# Designing a minibinder for the exodeoxyribonuclease 7 small subunit

The target is the small subunit of exodeoxyribonuclease 7, an enzyme that degrades single-stranded DNA, from a Porticoccaceae bacterium.

Target sequence: MSEDKNSANFEEQIKKLEHLVAQLETGNLSLEDSIKAYEEGVKIAQNCQMTLKNAEQKVEILTKQGEELVKQDFNSEDI

The site runs along the target's helices and mixes hydrophobic side chains with glutamates and glutamines. The binder is a 94-residue miniprotein that faces it with two helices.

Starting binder: DEIEKEMQEAINYVKEGKEEIKKLLKEKKEAEEGGGDEGTTKEIKRQAMQPILIAARFLRILIRMLRKEAKKIREKIEEAEEEEEEEEEEEEEN

In silico complex, binder last:
């Protein structure tokens, strides 16, 4: 349950980004508000990209550690 | 890694659009301080609409890419968790 909060935070950021894009597409924002929405949107997208990159690296590390654990168990039985 | 490169290109286009919008905002503020009329300010806003819409399109593309990559990573995590659960169950039975 607590571990799912990281996934929920990513989804919340994506929904926030979608909201910002919808506001920009309406064309009703002032120039200053559009820049603020734009800056926030870029920041959110970069945070999301970093979150995914970190998650992908973590999965890759866990996969390699799993392979090492299998090999270590094999050697431990010899001892 | 074409997907990561495409994401970076989209981010770069979004940043370029932001710089163009900032230049137009600076022109708007200078026109307002110099006593510029509403005609000049309205034209600056009109010029800004194109880069705003282009940037919105690239942000929408980024959203699609982010969701696709997140789905792929979630599937990898579920597969790894299932493998761990199977290993734990076998150890307990032994």
């Amino acid at each position: 349950m607590s571990e799912d909060k990281n996934s929920a935070n990513f989804e919340e950021q994506i929904k926030k980004l979608e909201h910002l894009v919808a506001q920009l597409e309406t064309g009703n924002l002032s120039l200053e508000d559009s820049i603020k929405a734009y800056e926030e949107g870029v920041k959110i997208a970069q945070n999301c990209q970093m979150t995914l990159k970190n998650a992908e690296q973590k999965v890759e590390i866990l996969t390699k550690q799993g392979e090492e654990l299998v090999k270590q168990d094999f050697n431990s039985e010899d001892i | 890694d074409e997907i990561e490169k495409e994401m970076q290109e989209a981010i770069n286009y979004v940043k370029e659009g932001k710089e163009e919008i900032k230049k137009l905002l600076k022109e708007k503020k200078e026109a307002e301080e110099g006593g510029g009329d509403e005609g000049t300010t309205k034209e600056i806003k009109r010029q800004a609409m194109q880069p705003i819409l282009i940037a919105a399109r690239f942000l929408r593309i980024l959203i699609r890419m982010l969701r696709k990559e997140a789905k792929k990573i979630r599937e990898k995590i579920e597969e790894a968790e299932e493998e761990e659960e199977e290993e734990e169950e076998e150890e307990e039975e032994n």

Every structure and binding verdict here comes from computation rather than experiment. Each step mutates the incumbent, the best design so far, and is judged against it. Mutations made together share one verdict, so explanations are inferences.

## Target Val21, Leu31 and their surroundings

Q: In step 1, is the predicted effect of L24A and I63V on affinity enhancing, neutral or detrimental?

A: Detrimental. Binder position 24 loses its faint touch on target Leu31, and nearby Ile21 and Leu25 lose packing too. On helix 2, Val63 still meets target Leu17 and Glu18. Shortening both side chains may leave the interface less well filled.

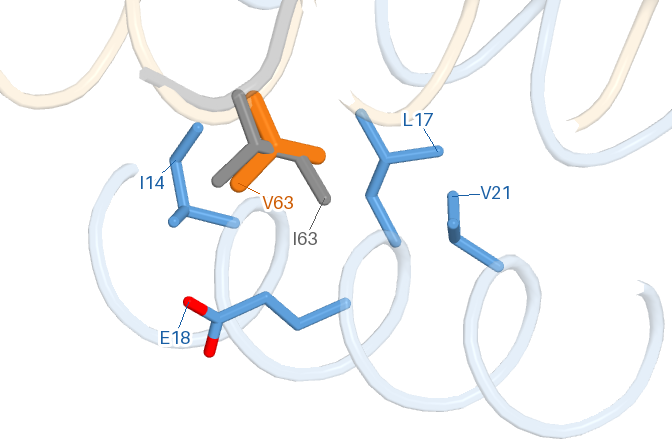
I63V beside target Ile14, Leu17, Glu18 and Val21, with the old side chain gray, the new one orange and target residues blue. The close-ups each come from a single predicted structure, whose polar contacts are dashed; the description keeps to bonds found in a majority of the models.

Q: With Y13L and A56Y in step 2, is the binder predicted to hold on as well as before?

A: No, less well. Binder position 13 has no steady contact either way. Ala56 only grazed target Val21, Leu24 and Glu25, whereas Tyr56 packs against them and hydrogen-bonds to Glu25. These added contacts do not explain the decline.

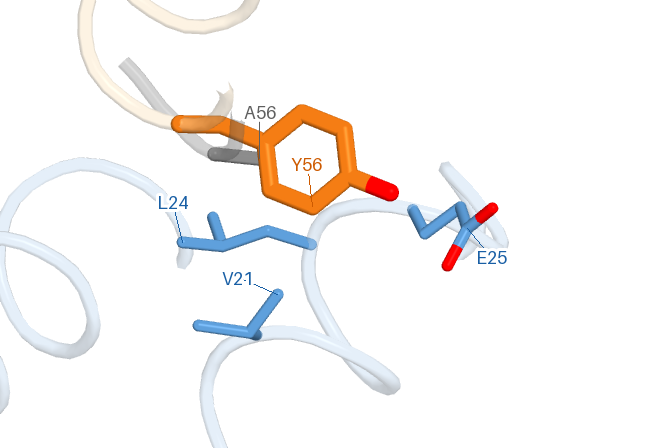
A56Y with target Val21, Leu24 and Glu25.

Q: In step 3, do K28M, K29R and E69I favour or disfavour modelled binding?

A: They disfavour it. Binder Met28 gains packing on target Leu31, and Ile69 on target Leu52. However, Arg29 fails to keep the lysine's salt bridge to target Glu32, and binder Ile21 and Ile52 lose hydrophobic contacts. The losses may outweigh the gains.

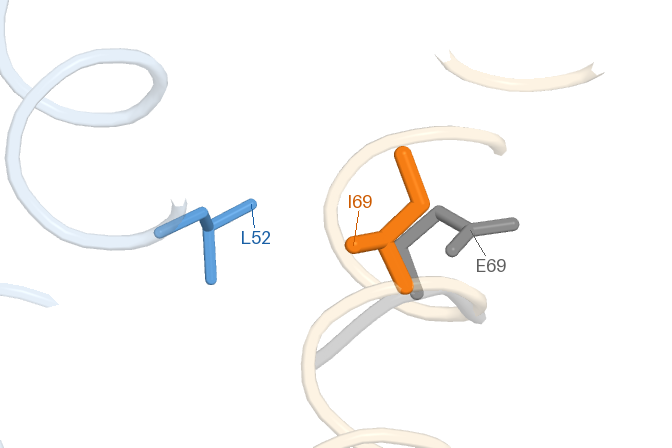
E69I with target Leu52.

Q: How would you classify the predicted effect of E4P, K22I and L53V in step 4?

A: Detrimental. Binder Ile22 cannot form the salt bridge that lysine made with target Glu39, and Val53 loses a light touch on target Leu24 and Glu25. Pro4 still brushes target Gln49 but may disturb the start of helix 1.

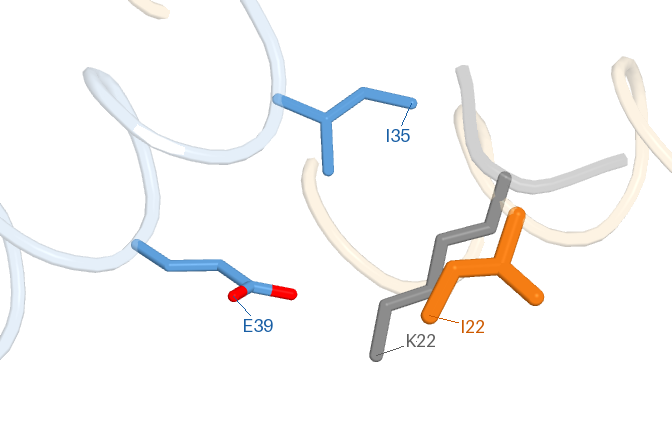
K22I with target Ile35 and Glu39.

## The stretch from target Tyr38 to Leu52

Q: Does step 5, M7I with A55G, keep the binder's predicted grip?

A: Yes, and it improves, so this becomes the incumbent. Binder Ile7 packs on target Gln49 as methionine did, while Gly55 gives up most of alanine's contact with target Tyr38. Binder Ile11 gains target Gln46 and Gln49, though Ile21 and Leu25 lose some packing. Removing a methyl group beside the tyrosine may let the helices settle differently.

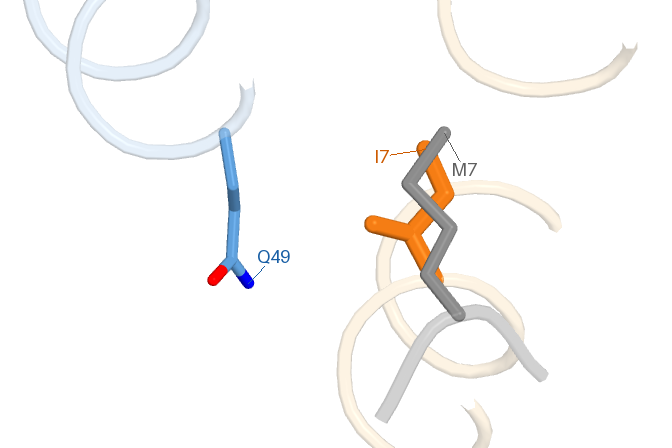
M7I with target Gln49.

Q: Do L59R and L66F favour or disfavour predicted binding in step 6?

A: They strongly disfavour it, and the complex can no longer be modelled with confidence. Binder Leu59 had rested against target Val21, Tyr38 and Gly41, and Leu66 against target Ile14, Cys48 and Leu52. Both sites are hydrophobic, so burying arginine's charge is a plausible problem.

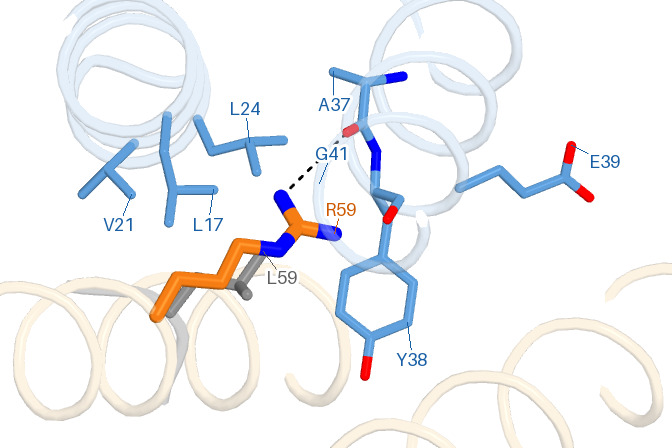
L59R with target Leu17, Val21, Leu24, Tyr38 and Gly41 among the residues drawn.

Q: Are L66F, E69D and E81L, in step 7, expected to be enhancing, neutral or detrimental?

A: Enhancing, and all three are carried forward. Binder Phe66 keeps leucine's partners and adds target Ala45 and Gln49, suggesting that the ring fills this pocket better. The shorter Asp69 stays on target Leu52 without sitting close to the like charge of target Glu56. Leu81 makes no steady contact. Since phenylalanine is accommodated here, L59R is the likelier culprit in step 6.

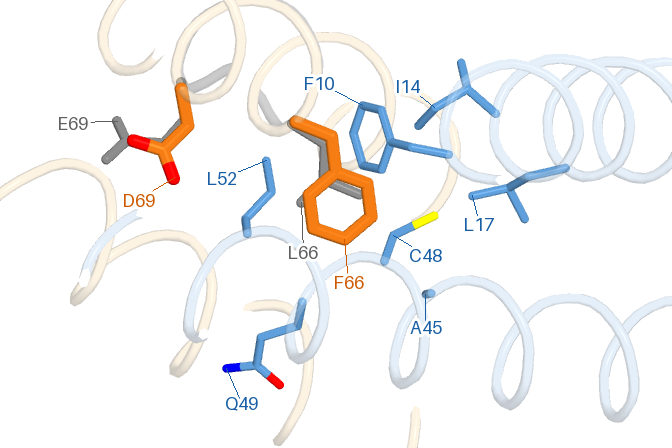
L66F and E69D with target Phe10, Ile14, Leu17, Ala45, Cys48, Gln49 and Leu52.

## Helix 1 and the flanks of the interface

Q: After K15V, K45E and E92N in step 8, does the modelled binder hold on as well?

A: Yes, even better, making a new incumbent. Binder Val15 skims target Val42 and Gln46 as lysine did, Glu45 has less contact with target Leu31, and position 92 stays uninvolved. Elsewhere, binder Lys18 gains target Tyr38 and Phe66 gains target Phe10, while Met49 and Ile52 lose packing. The contacts offer no clear cause.

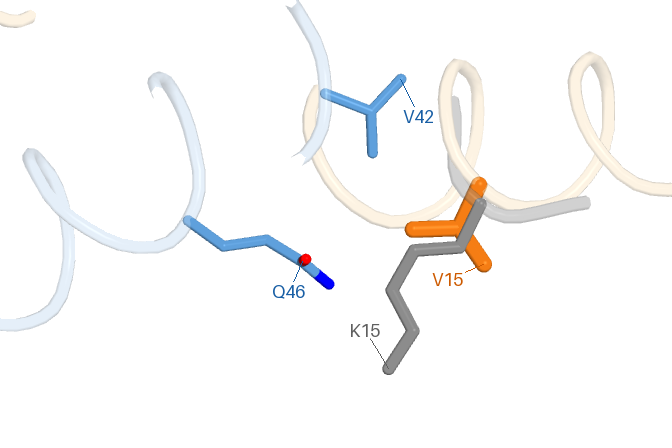
K15V with target Val42 and Gln46.

Q: In step 9, do Q8S, K18V, L53F and G55V favour or disfavour computed binding?

A: They disfavour it. Binder Ser8 preserves the hydrogen bond to target Gln49, and Phe53 gains packing on target Glu25 and Gly27. Val18 keeps target Tyr38 but loses Glu39. Val55 now presses on Tyr38, and binder Val14 loses its backbone hydrogen bond with that tyrosine, hinting that extra bulk displaces the ring.

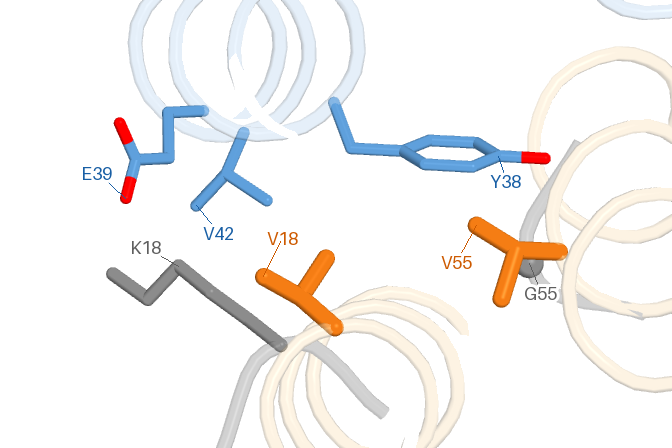
K18V and G55V with target Tyr38, Glu39 and Val42.

Q: How does the predicted affinity respond to Q8S, K28A, K68E and K72R in step 10?

A: The effect is roughly neutral, and the incumbent stays. Binder Ser8 again bonds to target Gln49, so a small polar residue seems sufficient. Ala28 loses slight contact with target Leu31 and Glu32, and position 68 has no steady partner. Arg72 adds a salt bridge to target Glu56 without a net gain.

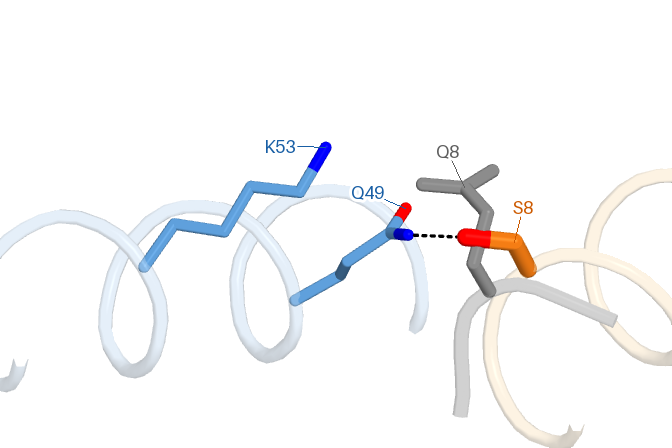
Q8S with target Gln49 and Lys53.

Q: Is the step 11 variant, with G17N, F66P and K76N, predicted to hold on as well?

A: No, far less well, with no reliable bound arrangement. Proline at binder position 66 removes the ring from the pocket around target Ile14 and Leu52 and probably distorts helix 2. Asn76 lacks the charge that paired lysine with target Glu56, and Asn17 adds bulk where glycine grazed target Tyr38.

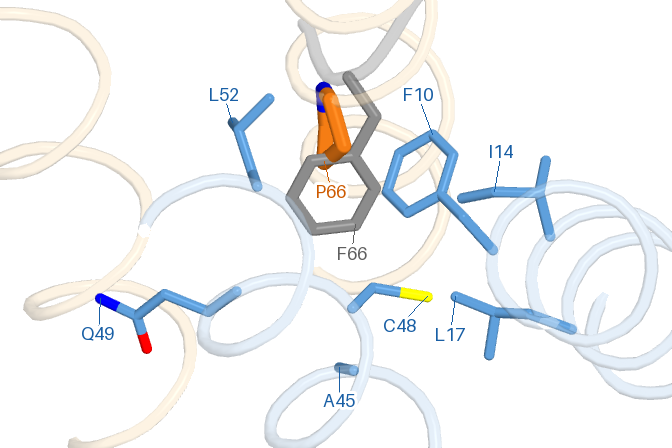
F66P with target Phe10, Ile14, Leu17, Ala45, Cys48, Gln49 and Leu52.

Q: Do V14T, K18E, I77R and E84M favour or disfavour modelled binding in step 12?

A: They favour it, and this design takes over as incumbent. Binder Thr14 keeps the backbone hydrogen bond with target Tyr38 but loses packing on Val42. Binder Glu18 packs on target Tyr38 and Glu39 as lysine did, despite a like charge near the latter. Arg77 keeps target Val59 in reach. The gain may come from Met84 newly packing on target Leu62, or from binder Arg67 adding a salt bridge to target Glu11.

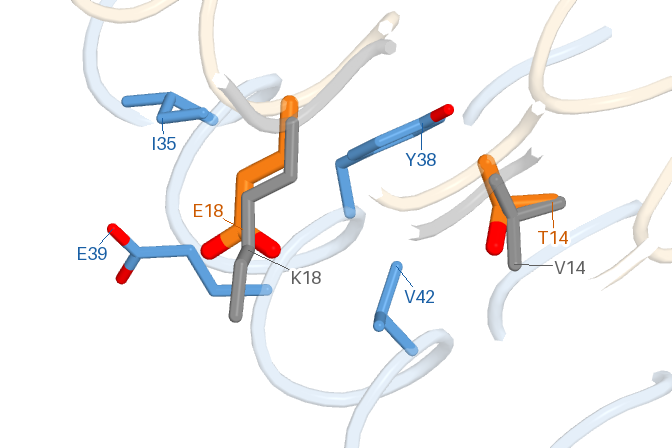
K18E and V14T with target Ile35, Tyr38, Glu39 and Val42.

Q: Are I21V, K76E and M84A predicted to be enhancing, neutral or detrimental in step 13?

A: About neutral, so they are not kept. Binder Val21 retains target Ile35 but loses Tyr38, Glu76 turns a salt bridge with target Glu56 into a like-charge encounter, and Ala84 leaves target Leu62. New packing by binder Leu25 and Met49 may compensate. The result weakens the case that Met84 drove step 12.

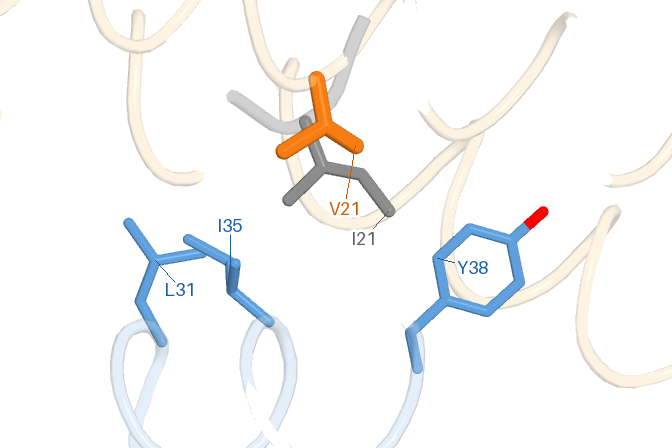
I21V with target Leu31, Ile35 and Tyr38.

## Along helix 2

Q: With E45R, R67L, A80P and L81V in step 14, is the predicted hold as good as before?

A: No, it is much weaker. Binder Leu67 forfeits arginine's salt bridges to target Glu11 and Glu18 and only brushes Ile14. Pro80 and Val81 both lose target Leu62, and proline may bend the helix. Arg45 meets target Leu31 just as glutamate did.

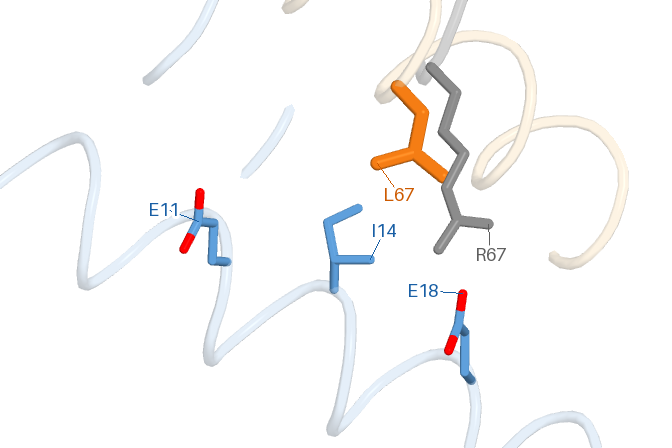
R67L with target Glu11, Ile14 and Glu18.

Q: In step 15, do G55F, R67I and D69W favour or disfavour predicted binding?

A: They disfavour it heavily. Binder Trp69 spreads from target Leu52 onto Gln49, Lys53 and Glu56, hydrogen-bonding to the last. Phe55 packs on target Tyr38, possibly crowding it. Ile67, like leucine before it, cannot pair with target Glu11 and Glu18. The two setbacks suggest that charge matters at 67, though neither isolates it.

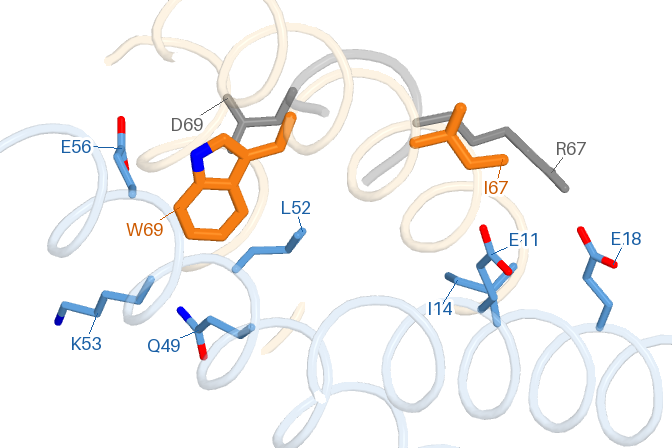
D69W and R67I with target Glu11, Ile14, Glu18, Gln49, Leu52, Lys53 and Glu56.

Q: How would you classify the computed effect of T14V, I52P, L53N and E87T in step 16?

A: Severely detrimental. Binder Pro52 trades contact with target Leu24 for Tyr38 and, lacking a backbone NH, probably disrupts helix 2. Asn53 only grazes target Leu24. Val14 restores packing on target Val42 and Thr87 removes a like charge near target Glu67, but neither rescues the design.

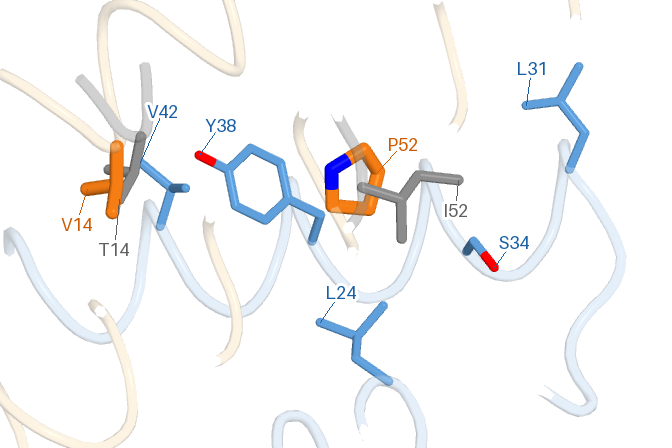
I52P and T14V with target Leu24, Leu31, Ser34, Tyr38 and Val42.

Q: Does the step 17 variant, with E18D, E45Y and F66Y, keep its predicted hold?

A: No, it weakens greatly. Binder Asp18 loses packing on target Tyr38 and Glu39 while keeping the charge clash. Tyr45 still meets target Leu31. Tyr66 retains phenylalanine's contacts and hydrogen-bonds to the backbone of target Ala45, but that bond may not repay burying a hydroxyl. Binder Lys22 and Lys28 also lose salt bridges.

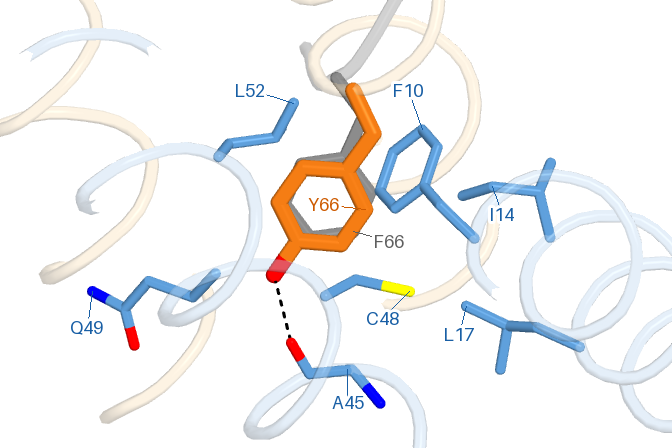
F66Y with target Phe10, Ile14, Leu17, Ala45, Cys48, Gln49 and Leu52.

Q: Do K28H, L59I and F66H favour or disfavour modelled binding in step 18?

A: They disfavour it. Binder His28 swaps a salt bridge to target Glu32 for packing on Leu31, and Ile59 keeps target Val21 and Tyr38 but loses Gly41. His66, like tyrosine, bonds to the backbone of target Ala45, again suggesting that a polar ring suits this pocket less well.

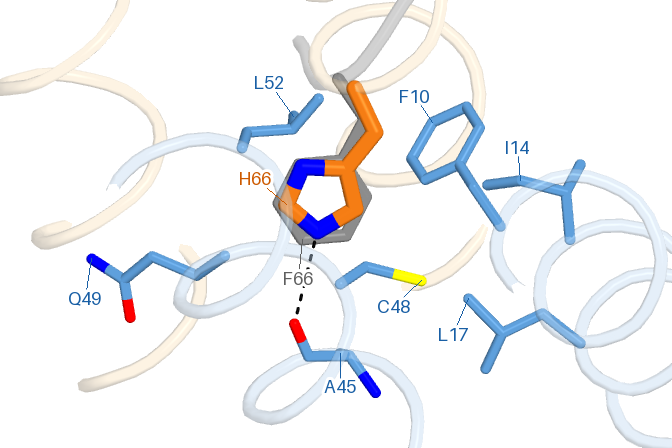
F66H with target Phe10, Ile14, Leu17, Ala45, Cys48, Gln49 and Leu52.

## The whole interface

The best design comes from step 12 and also carries the mutations of steps 5, 7 and 8. Its interface is confidently modelled, and its predicted binding is far better than the starting binder's.

Final binder: DEIEKEIQEAINYTVEGEEEIKKLLKEKKEAEEGGGDEGTTKEIERQAMQPILIGARFLRILIRMFRKDAKKIREKREEALEEMEEEEEEENEN

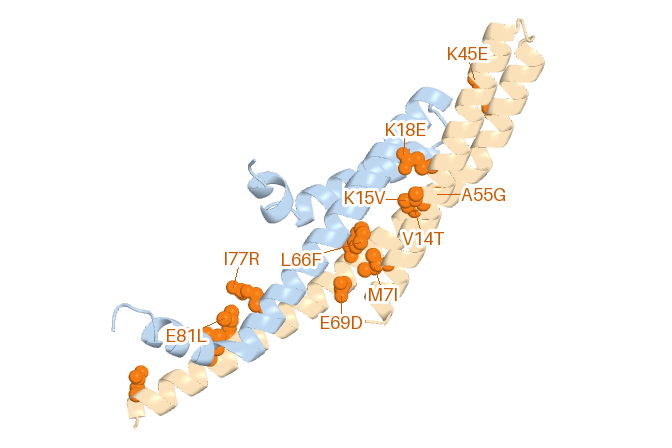
The final complex, with the target pale blue, the binder pale orange and side chains that differ from the start as orange spheres.

The predictions favour a hydrophobic stripe along binder helix 2: Ile52 on target Leu24, Leu59 against target Val21 and Tyr38, Ile63 on target Leu17, and Phe66 in the pocket bounded by target Ile14, Ala45, Cys48 and Leu52. They favour glycine at binder position 55, leaving room for target Tyr38.

Beside that stripe, the best models place binder Arg60 against target Glu25 and Arg67 against target Glu11 and Glu18. Helix 1 contributes Ile7 and Ile11 near target Gln49, a polar residue at 8, and Thr14's backbone hydrogen bond with target Tyr38.

Since no step tests a mutation alone, the cautions are provisional. The predictions argue against helical prolines, charge at binder position 59, polar rings at 66, hydrophobic replacements for Arg67, and bulk at 55 or 56, even when it adds contacts.